Researcher: How does a small protein grip a surface where exposed hydrophobic side chains sit among charged ones? It has to cover the greasy parts without stranding the charges. Our target is a bacterial SCP2 domain-containing protein, and the design is a 75-residue minibinder.

Target sequence: METPSDIFARIEKKIWERFEEFSGINSVYKFILDGPSGGIWIVDLRKDSFGVRLGEEEADCTVRILDEDFVKLANRRLKAEYAFIMGKVRLYGDIRLATKLGGLLKG

Starting binder: MEPEKYAARYGTNPNLNYGNKMIEFVFEDGKLYLIDYEWKDGKWVELSKKEITIEEAIERVKEFFKKVKEDLENQ

Co-folded model of the target and the binder:
Amino acid sequence: METPSDIFARIEKKIWERFEEFSGINSVYKFILDGPSGGIWIVDLRKDSFGVRLGEEEADCTVRILDEDFVKLANRRLKAEYAFIMGKVRLYGDIRLATKLGGLLKG
Amino acid sequence: MEPEKYAARYGTNPNLNYGNKMIEFVFEDGKLYLIDYEWKDGKWVELSKKEITIEEAIERVKEFFKKVKEDLENQ
């Protein structure tokens, strides 16, 4: 069963493999995952600090979600729109960056 | 003061605004409602409230983010 850590590992691989595409976003995402497999992950798409890391940092777009719902979302078992309506995902900051989350999260 | 051109928020209830229009999704008595608002004189004024299905609500959220994306592409 894939964990949040496994998902962020494949996100890091993806963003490095498609560096030009993702560094063009030039912004910082923060994912706050609640629950026993949770944590705070930073996905930094700025060229100078590009990568995925654990820790609390300021971000341009923050996503807060339960660890098990994040896994469902990343594996296409939960629609993002449904999650928003049901209050399962909360978005903060620059919502224009939210339009790019699908490309980031899906494997 | 003018509202943000685009926003997606979750306070008491999830809401989305585009320009001077906003929609809010409210669960009440086991039913899902869509409330439409218009920005008038410095505040959001309710225009209508109607029961909708979850499928209709999903489509409204999709439409919102599609508009945000299209507007960015046309700037």

Modeller: The binder lays its strands and a helix against target F84, I85, M86 and I95, with E81, R90, R96 and K100 nearby. Residues numbered above 75 belong to the target, and the others are the binder's unless I say otherwise. Every structure and effect on binding here is computed, a judgment from a prediction model's view of the interface rather than a measurement.

Researcher: What does N15V do in the opening round?

Modeller: The calculation favors it, so it becomes the parent sequence, the best so far and the base for further replacements. On the second strand, valine only grazes F84, as asparagine did, though V61 now meets F84. Valine's preference for strands may help, but its contacts explain little.

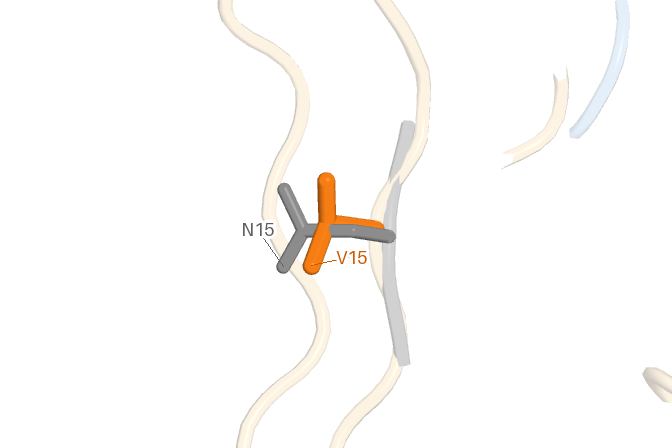
Close-up of N15V with the old side chain gray and the new one orange; target residues, blue in these views, are too distant to be drawn. These views use one predicted model apiece and draw its polar contacts as dashes; the text follows the consensus of the predictions, so the two can differ.

Researcher: And Y10W/E73D/Q75E?

Modeller: This design is more likely to bind, by the model, and all three carry forward. On the first strand, W10 keeps tyrosine's contacts with M86, G87 and R90 and loses a backbone hydrogen bond with R90, but rests against F84 and hydrogen bonds to its backbone. Helix residue D73 forms a new salt bridge with K100, and terminal E75 forms one with R96, which glutamine only brushed. K69 ends up near the like-charged K100. This round cannot divide the credit.

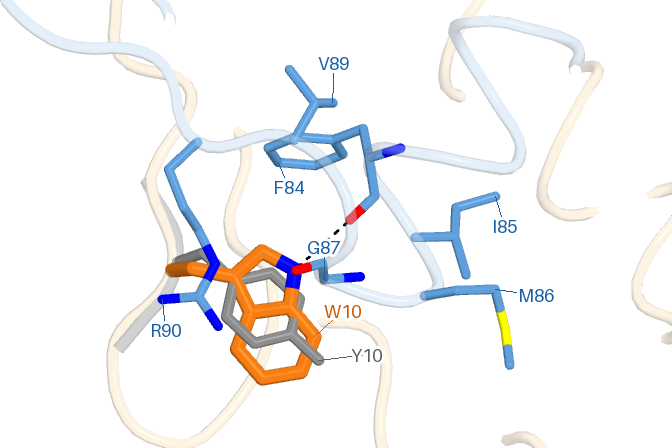
Y10W beside target F84, I85, M86, G87, V89 and R90.

Researcher: What about W10Y alone?

Modeller: It is disfavored by the calculation. Tyrosine retains G87 and R90 but loses M86 and F84, hydrogen bond included. In this parent, the broad indole ring and its NH donor appear to contribute.

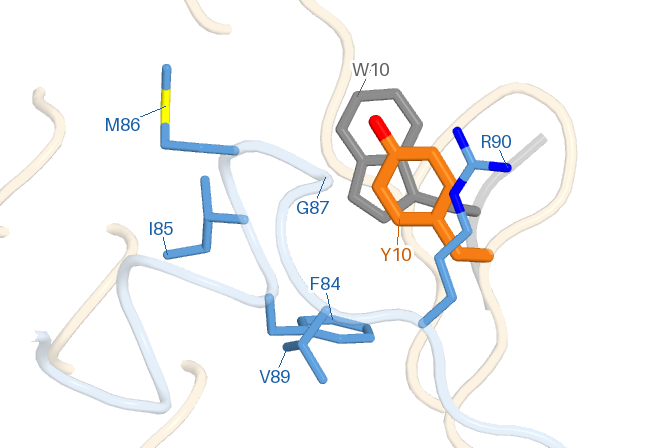
W10Y with target F84, I85, M86, G87, V89 and R90.

Researcher: How does W10I/L72W/E75W fare?

Modeller: The model finds it much less likely to bind. I10 reaches only R90, and W75 gives up the salt bridge without finding a steady partner. W72 extends from R96 to L97 and K100, but the added hydrophobic bulk evidently does not compensate. No single replacement can be blamed.

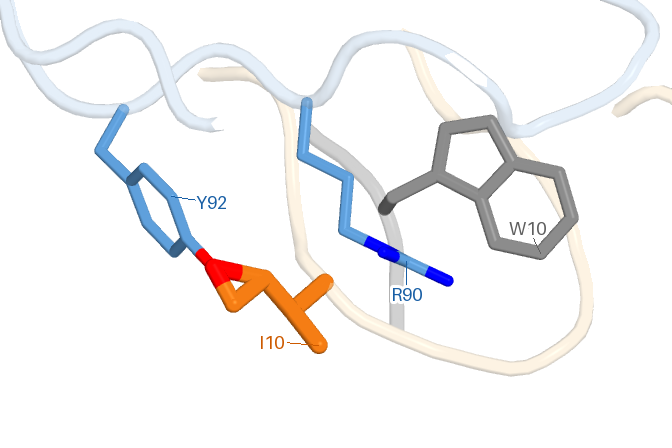
W10I near target R90 and Y92, with the old binder laid onto the new pose.

Researcher: And W10D/K69S/D73Q?

Modeller: Strongly disfavored by the calculation. The binder shifts, and D10 hydrogen bonds to Y92 in place of tryptophan's broad contact. S69 removes the like-charge pairing with K100 but hardly reaches T99, which lysine lay against, and Q73 loses the salt bridge. Any relief from repulsion seems outweighed.

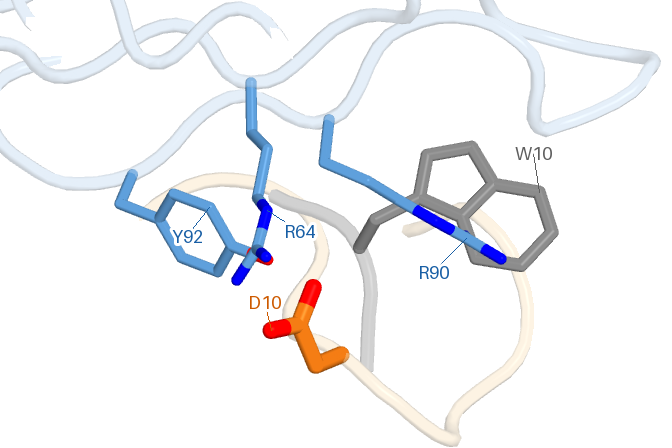
W10D near the target's R64, R90 and Y92, with the old binder laid onto the new pose.

Researcher: What happens with A8T?

Modeller: Predicted binding becomes far less likely. Threonine keeps alanine's contacts with F84 and I95, adds L91 and hydrogen bonds to its backbone. However, W10 loses M86, G87 and R90. I infer that a branched side chain here disturbs how the first strand sits.

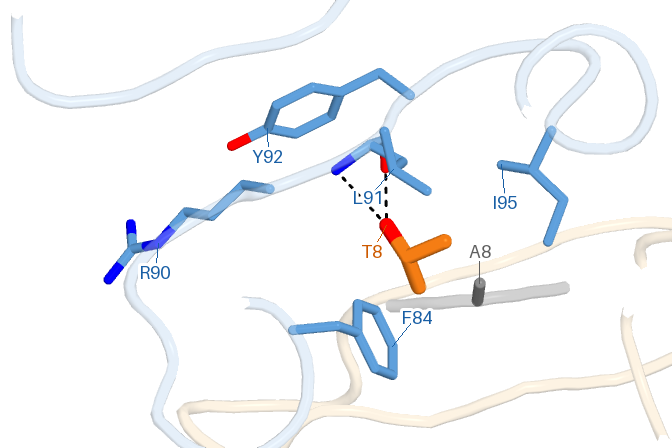
A8T among target F84, R90, L91, Y92 and I95.

Researcher: What of A7M/A57L/L72K?

Modeller: The calculation heavily disfavors it. In the parent, A7 skims I95, A57 skims I85 and L72 leans on R96. The variant has no reliable predicted pose, so contacts cannot explain the result. Crowding, or a lysine near R96 and K100, is only a guess.

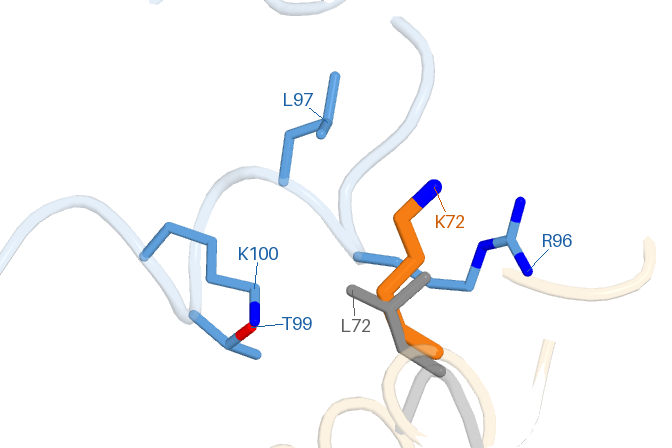
L72K with target R96, L97, T99 and K100.

Researcher: And A57M by itself?

Modeller: It is far less likely to bind, by the model. From the helix, methionine makes firmer contact with I85 than alanine did, but P14 and F27 lose that residue, and A8 loses I95. The longer side chain probably takes space that its neighbours were using.

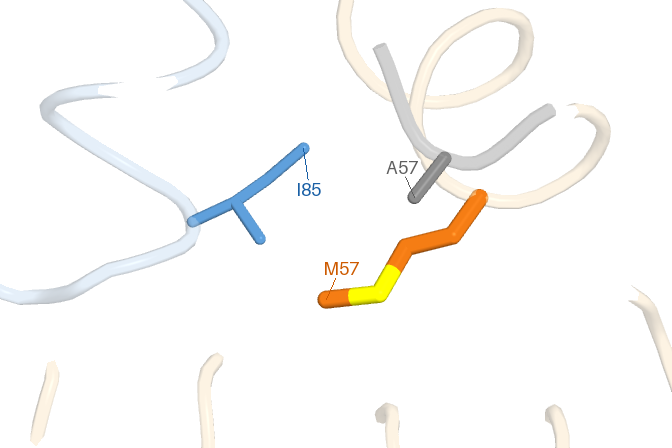
A57M beside target I85.

Researcher: How about A8H/W10Y/V68A?

Modeller: That combination is sharply disfavored in the calculation. H8 keeps I95 but loses F84, Y10 moves from tryptophan's patch to Y92, and A68 keeps R96 but no longer reaches T99. D71 gains a salt bridge with R96, which apparently cannot offset the combined losses.

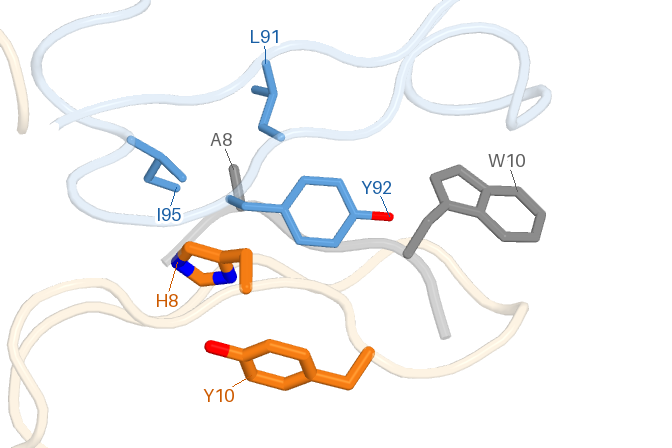
W10Y and A8H near target L91, Y92 and I95, with the old binder laid onto the new pose.

Researcher: What does V68W do?

Modeller: By the model, it is more likely to bind, and it joins the parent sequence. Valine touched R96 and T99, and tryptophan adds I95, although A8 and F64 lose that residue. L72 also gains L97. This helix position seems to have room for a flat ring that covers both isoleucine and the arginine side chain.

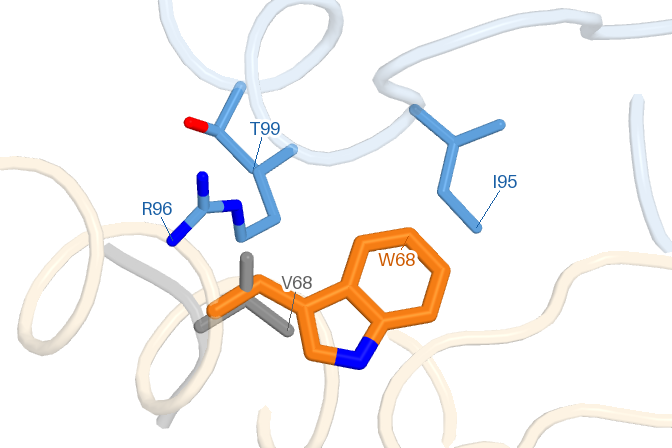
V68W against target I95, R96 and T99.

Researcher: And A57G?

Modeller: The predicted chance of binding is essentially unchanged, so the parent keeps alanine. Either residue only just meets I85. Given the methionine result, this position seems mainly to need to stay small.

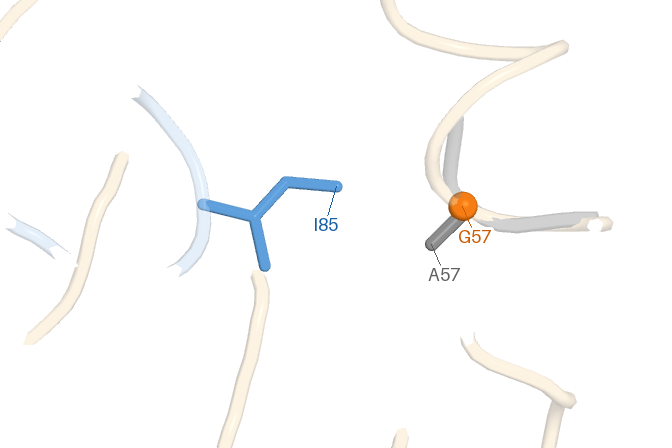
A57G next to target I85.

Researcher: What about A7P?

Modeller: The calculation goes strongly against it. Proline grazes I95 as alanine did, but A8 and W10 both lose F84, including the hydrogen bond, and R9 approaches the like-charged R90. Proline lacks a backbone NH and restricts the chain, so it plausibly distorts the strand.

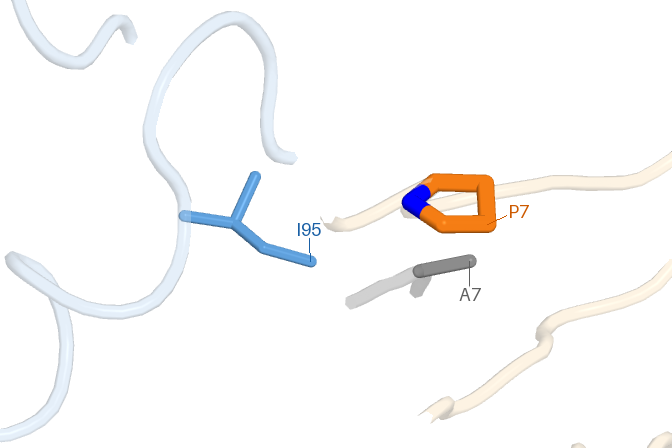
A7P near target I95.

Researcher: How does Y6E/F25Y/E75Q come out?

Modeller: Much less likely to bind, according to the model. On the first strand, tyrosine covered I95 and R96, whereas E6 lies against R90 and Y92. Y25 keeps phenylalanine's contact with I85, and Q75 trades the R96 salt bridge for a hydrogen bond. W10 also loses F84 and I85. The strand seems displaced, but the cause is not isolated.

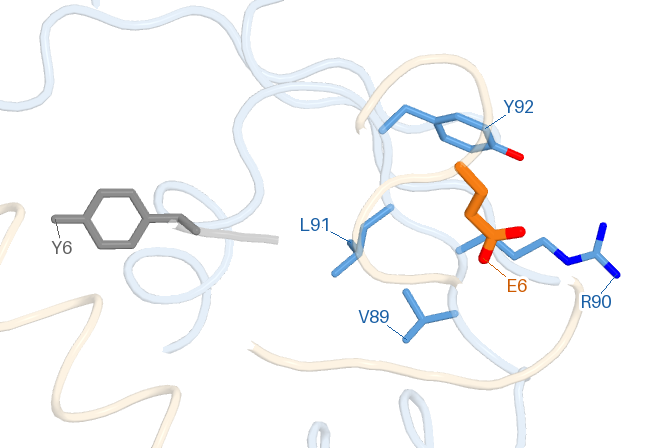
Y6E near target V89, R90, L91 and Y92, with the old binder laid onto the new pose.

Researcher: And P14F?

Modeller: It is heavily disfavored by the calculation. On the second strand, phenylalanine meets F84 and I85 just as proline did, but W10 loses I85 and M86, and F25 loses I85. The larger ring may crowd this cluster, or proline's rigidity may be missed.

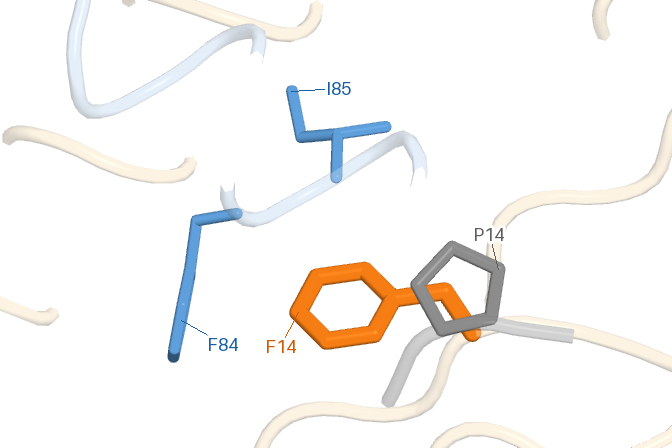
P14F against target F84 and I85.

Researcher: What does W68L give?

Modeller: A design less likely to bind, by the model. Leucine holds I95 and R96 but falls short of T99. Valine touched T99 without I95, so tryptophan's advantage may lie in spanning the whole patch.

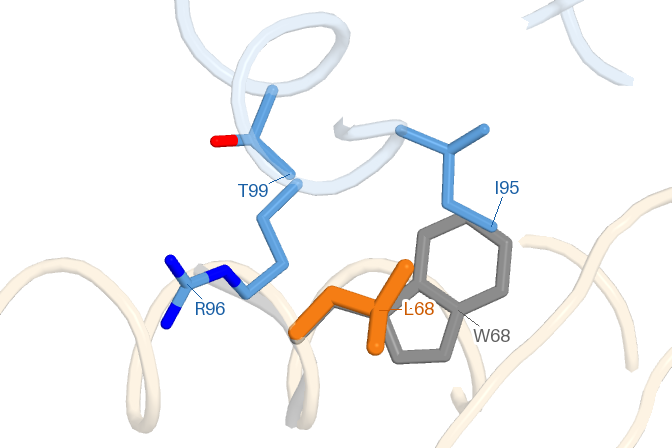
W68L with target I95, R96 and T99.

Researcher: What about P14G?

Modeller: The modelled likelihood of binding falls steeply. Glycine has only glancing contact with F84 and I85, and W10 loses I85, M86 and its hydrogen bond to F84. With both a larger and a smaller residue disfavored, proline's compact, rigid ring seems to help position W10.

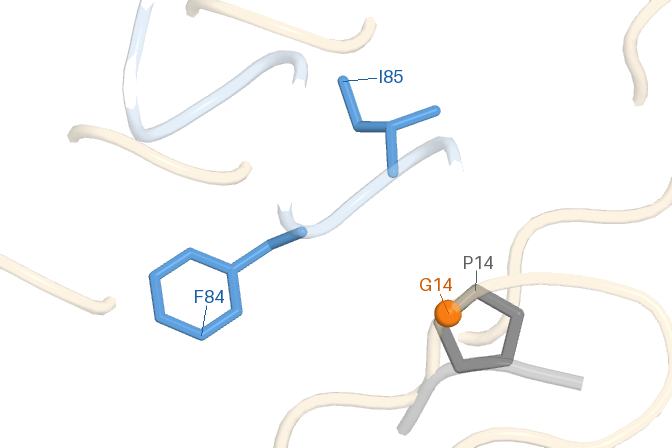
P14G beside target F84 and I85.

Researcher: And L72I?

Modeller: The calculation disfavors it by a wide margin. Isoleucine keeps R96 but exchanges L97 and K100 for T99, while W68 loses R96 and Y6 loses I95. These residues are isomers, so shape is the likely issue, with branching near the backbone altering how the helix fits.

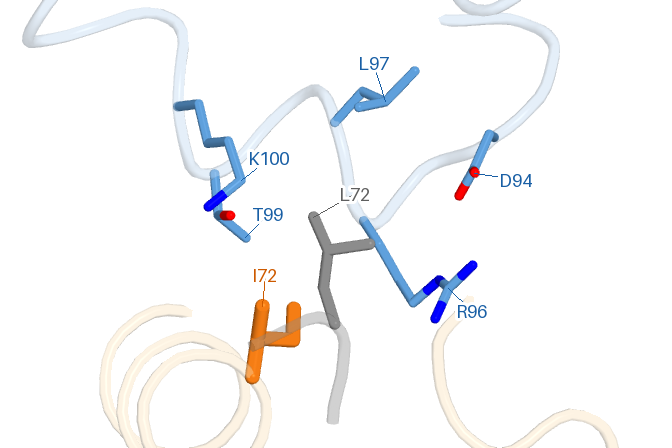
L72I among target D94, R96, L97, T99 and K100.

Researcher: What happens with F27V?

Modeller: Binding is much less likely in the model. Phenylalanine reaches from the third strand to M86, whereas valine has no lasting target contact. An aromatic ring suits methionine's polarizable sulfur, and removing it may also loosen the binder's own packing.

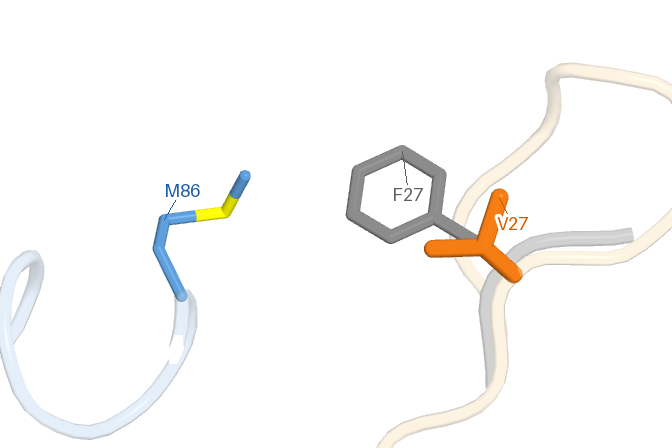
F27V near target M86.

Researcher: And W10Y on the current parent?

Modeller: The calculation rates the two about equally, so W10 stays. Tyrosine loses F84, the hydrogen bond and I85, but here it keeps M86 along with G87 and R90. The same replacement was disfavored before W68 arrived, so tryptophan's advantage appears to depend on the rest of the interface.

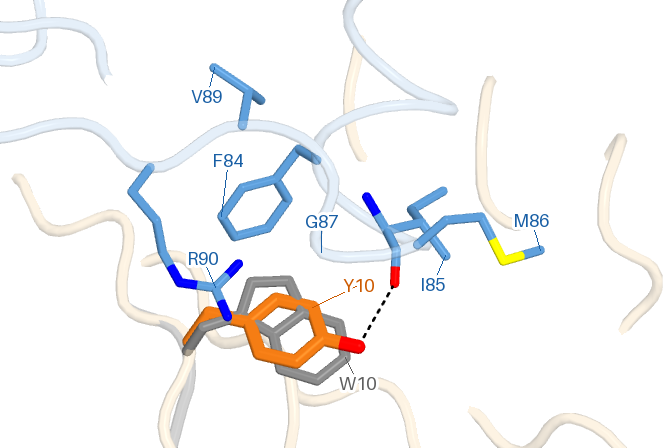
W10Y alongside target F84, I85, M86, G87, V89 and R90.

Researcher: Which design is best overall?

Modeller: The one carrying Y10W/N15V/V68W/E73D/Q75E. It is far more likely to bind than the start, by the model, and its interface is predicted with confidence.

Final binder: MEPEKYAARWGTNPVLNYGNKMIEFVFEDGKLYLIDYEWKDGKWVELSKKEITIEEAIERVKEFFKKWKEDLDNE

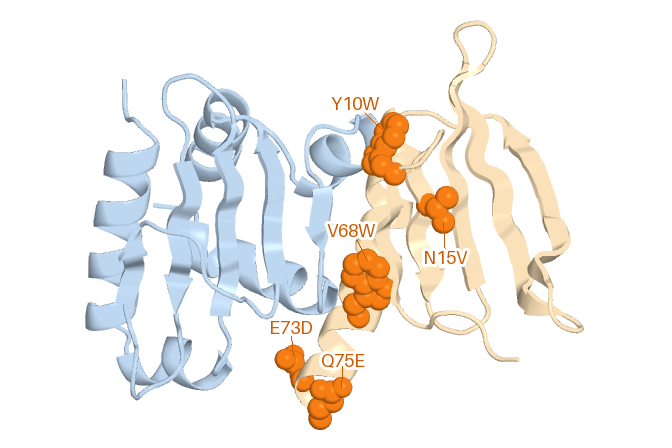
The whole final complex, with the target pale blue, the binder pale orange and side chains that differ from the start as orange spheres.

Researcher: So what does this target want from a binder?

Modeller: The predictions favor close hydrophobic cover of two patches. Around target F84, I85 and M86, that means an aromatic at binder position 10, with tryptophan the safer choice, proline at 14 and phenylalanine at 27. L16, F25, I54 and V61 complete the cover, and valine is preferred to asparagine at 15. Across target I95 to K100, the predictions favor tryptophan at 68 and leucine at 72, with Y6 alongside. Acidic residues at 73 and 75 pair with K100 and R96, though neither is tested alone.

They also favor keeping 8 and 57 small, and avoiding proline at 7, isoleucine at 72 and shorter side chains at 27 or 68. A replacement that gains a contact of its own can still lower predicted binding when its neighbours lose theirs.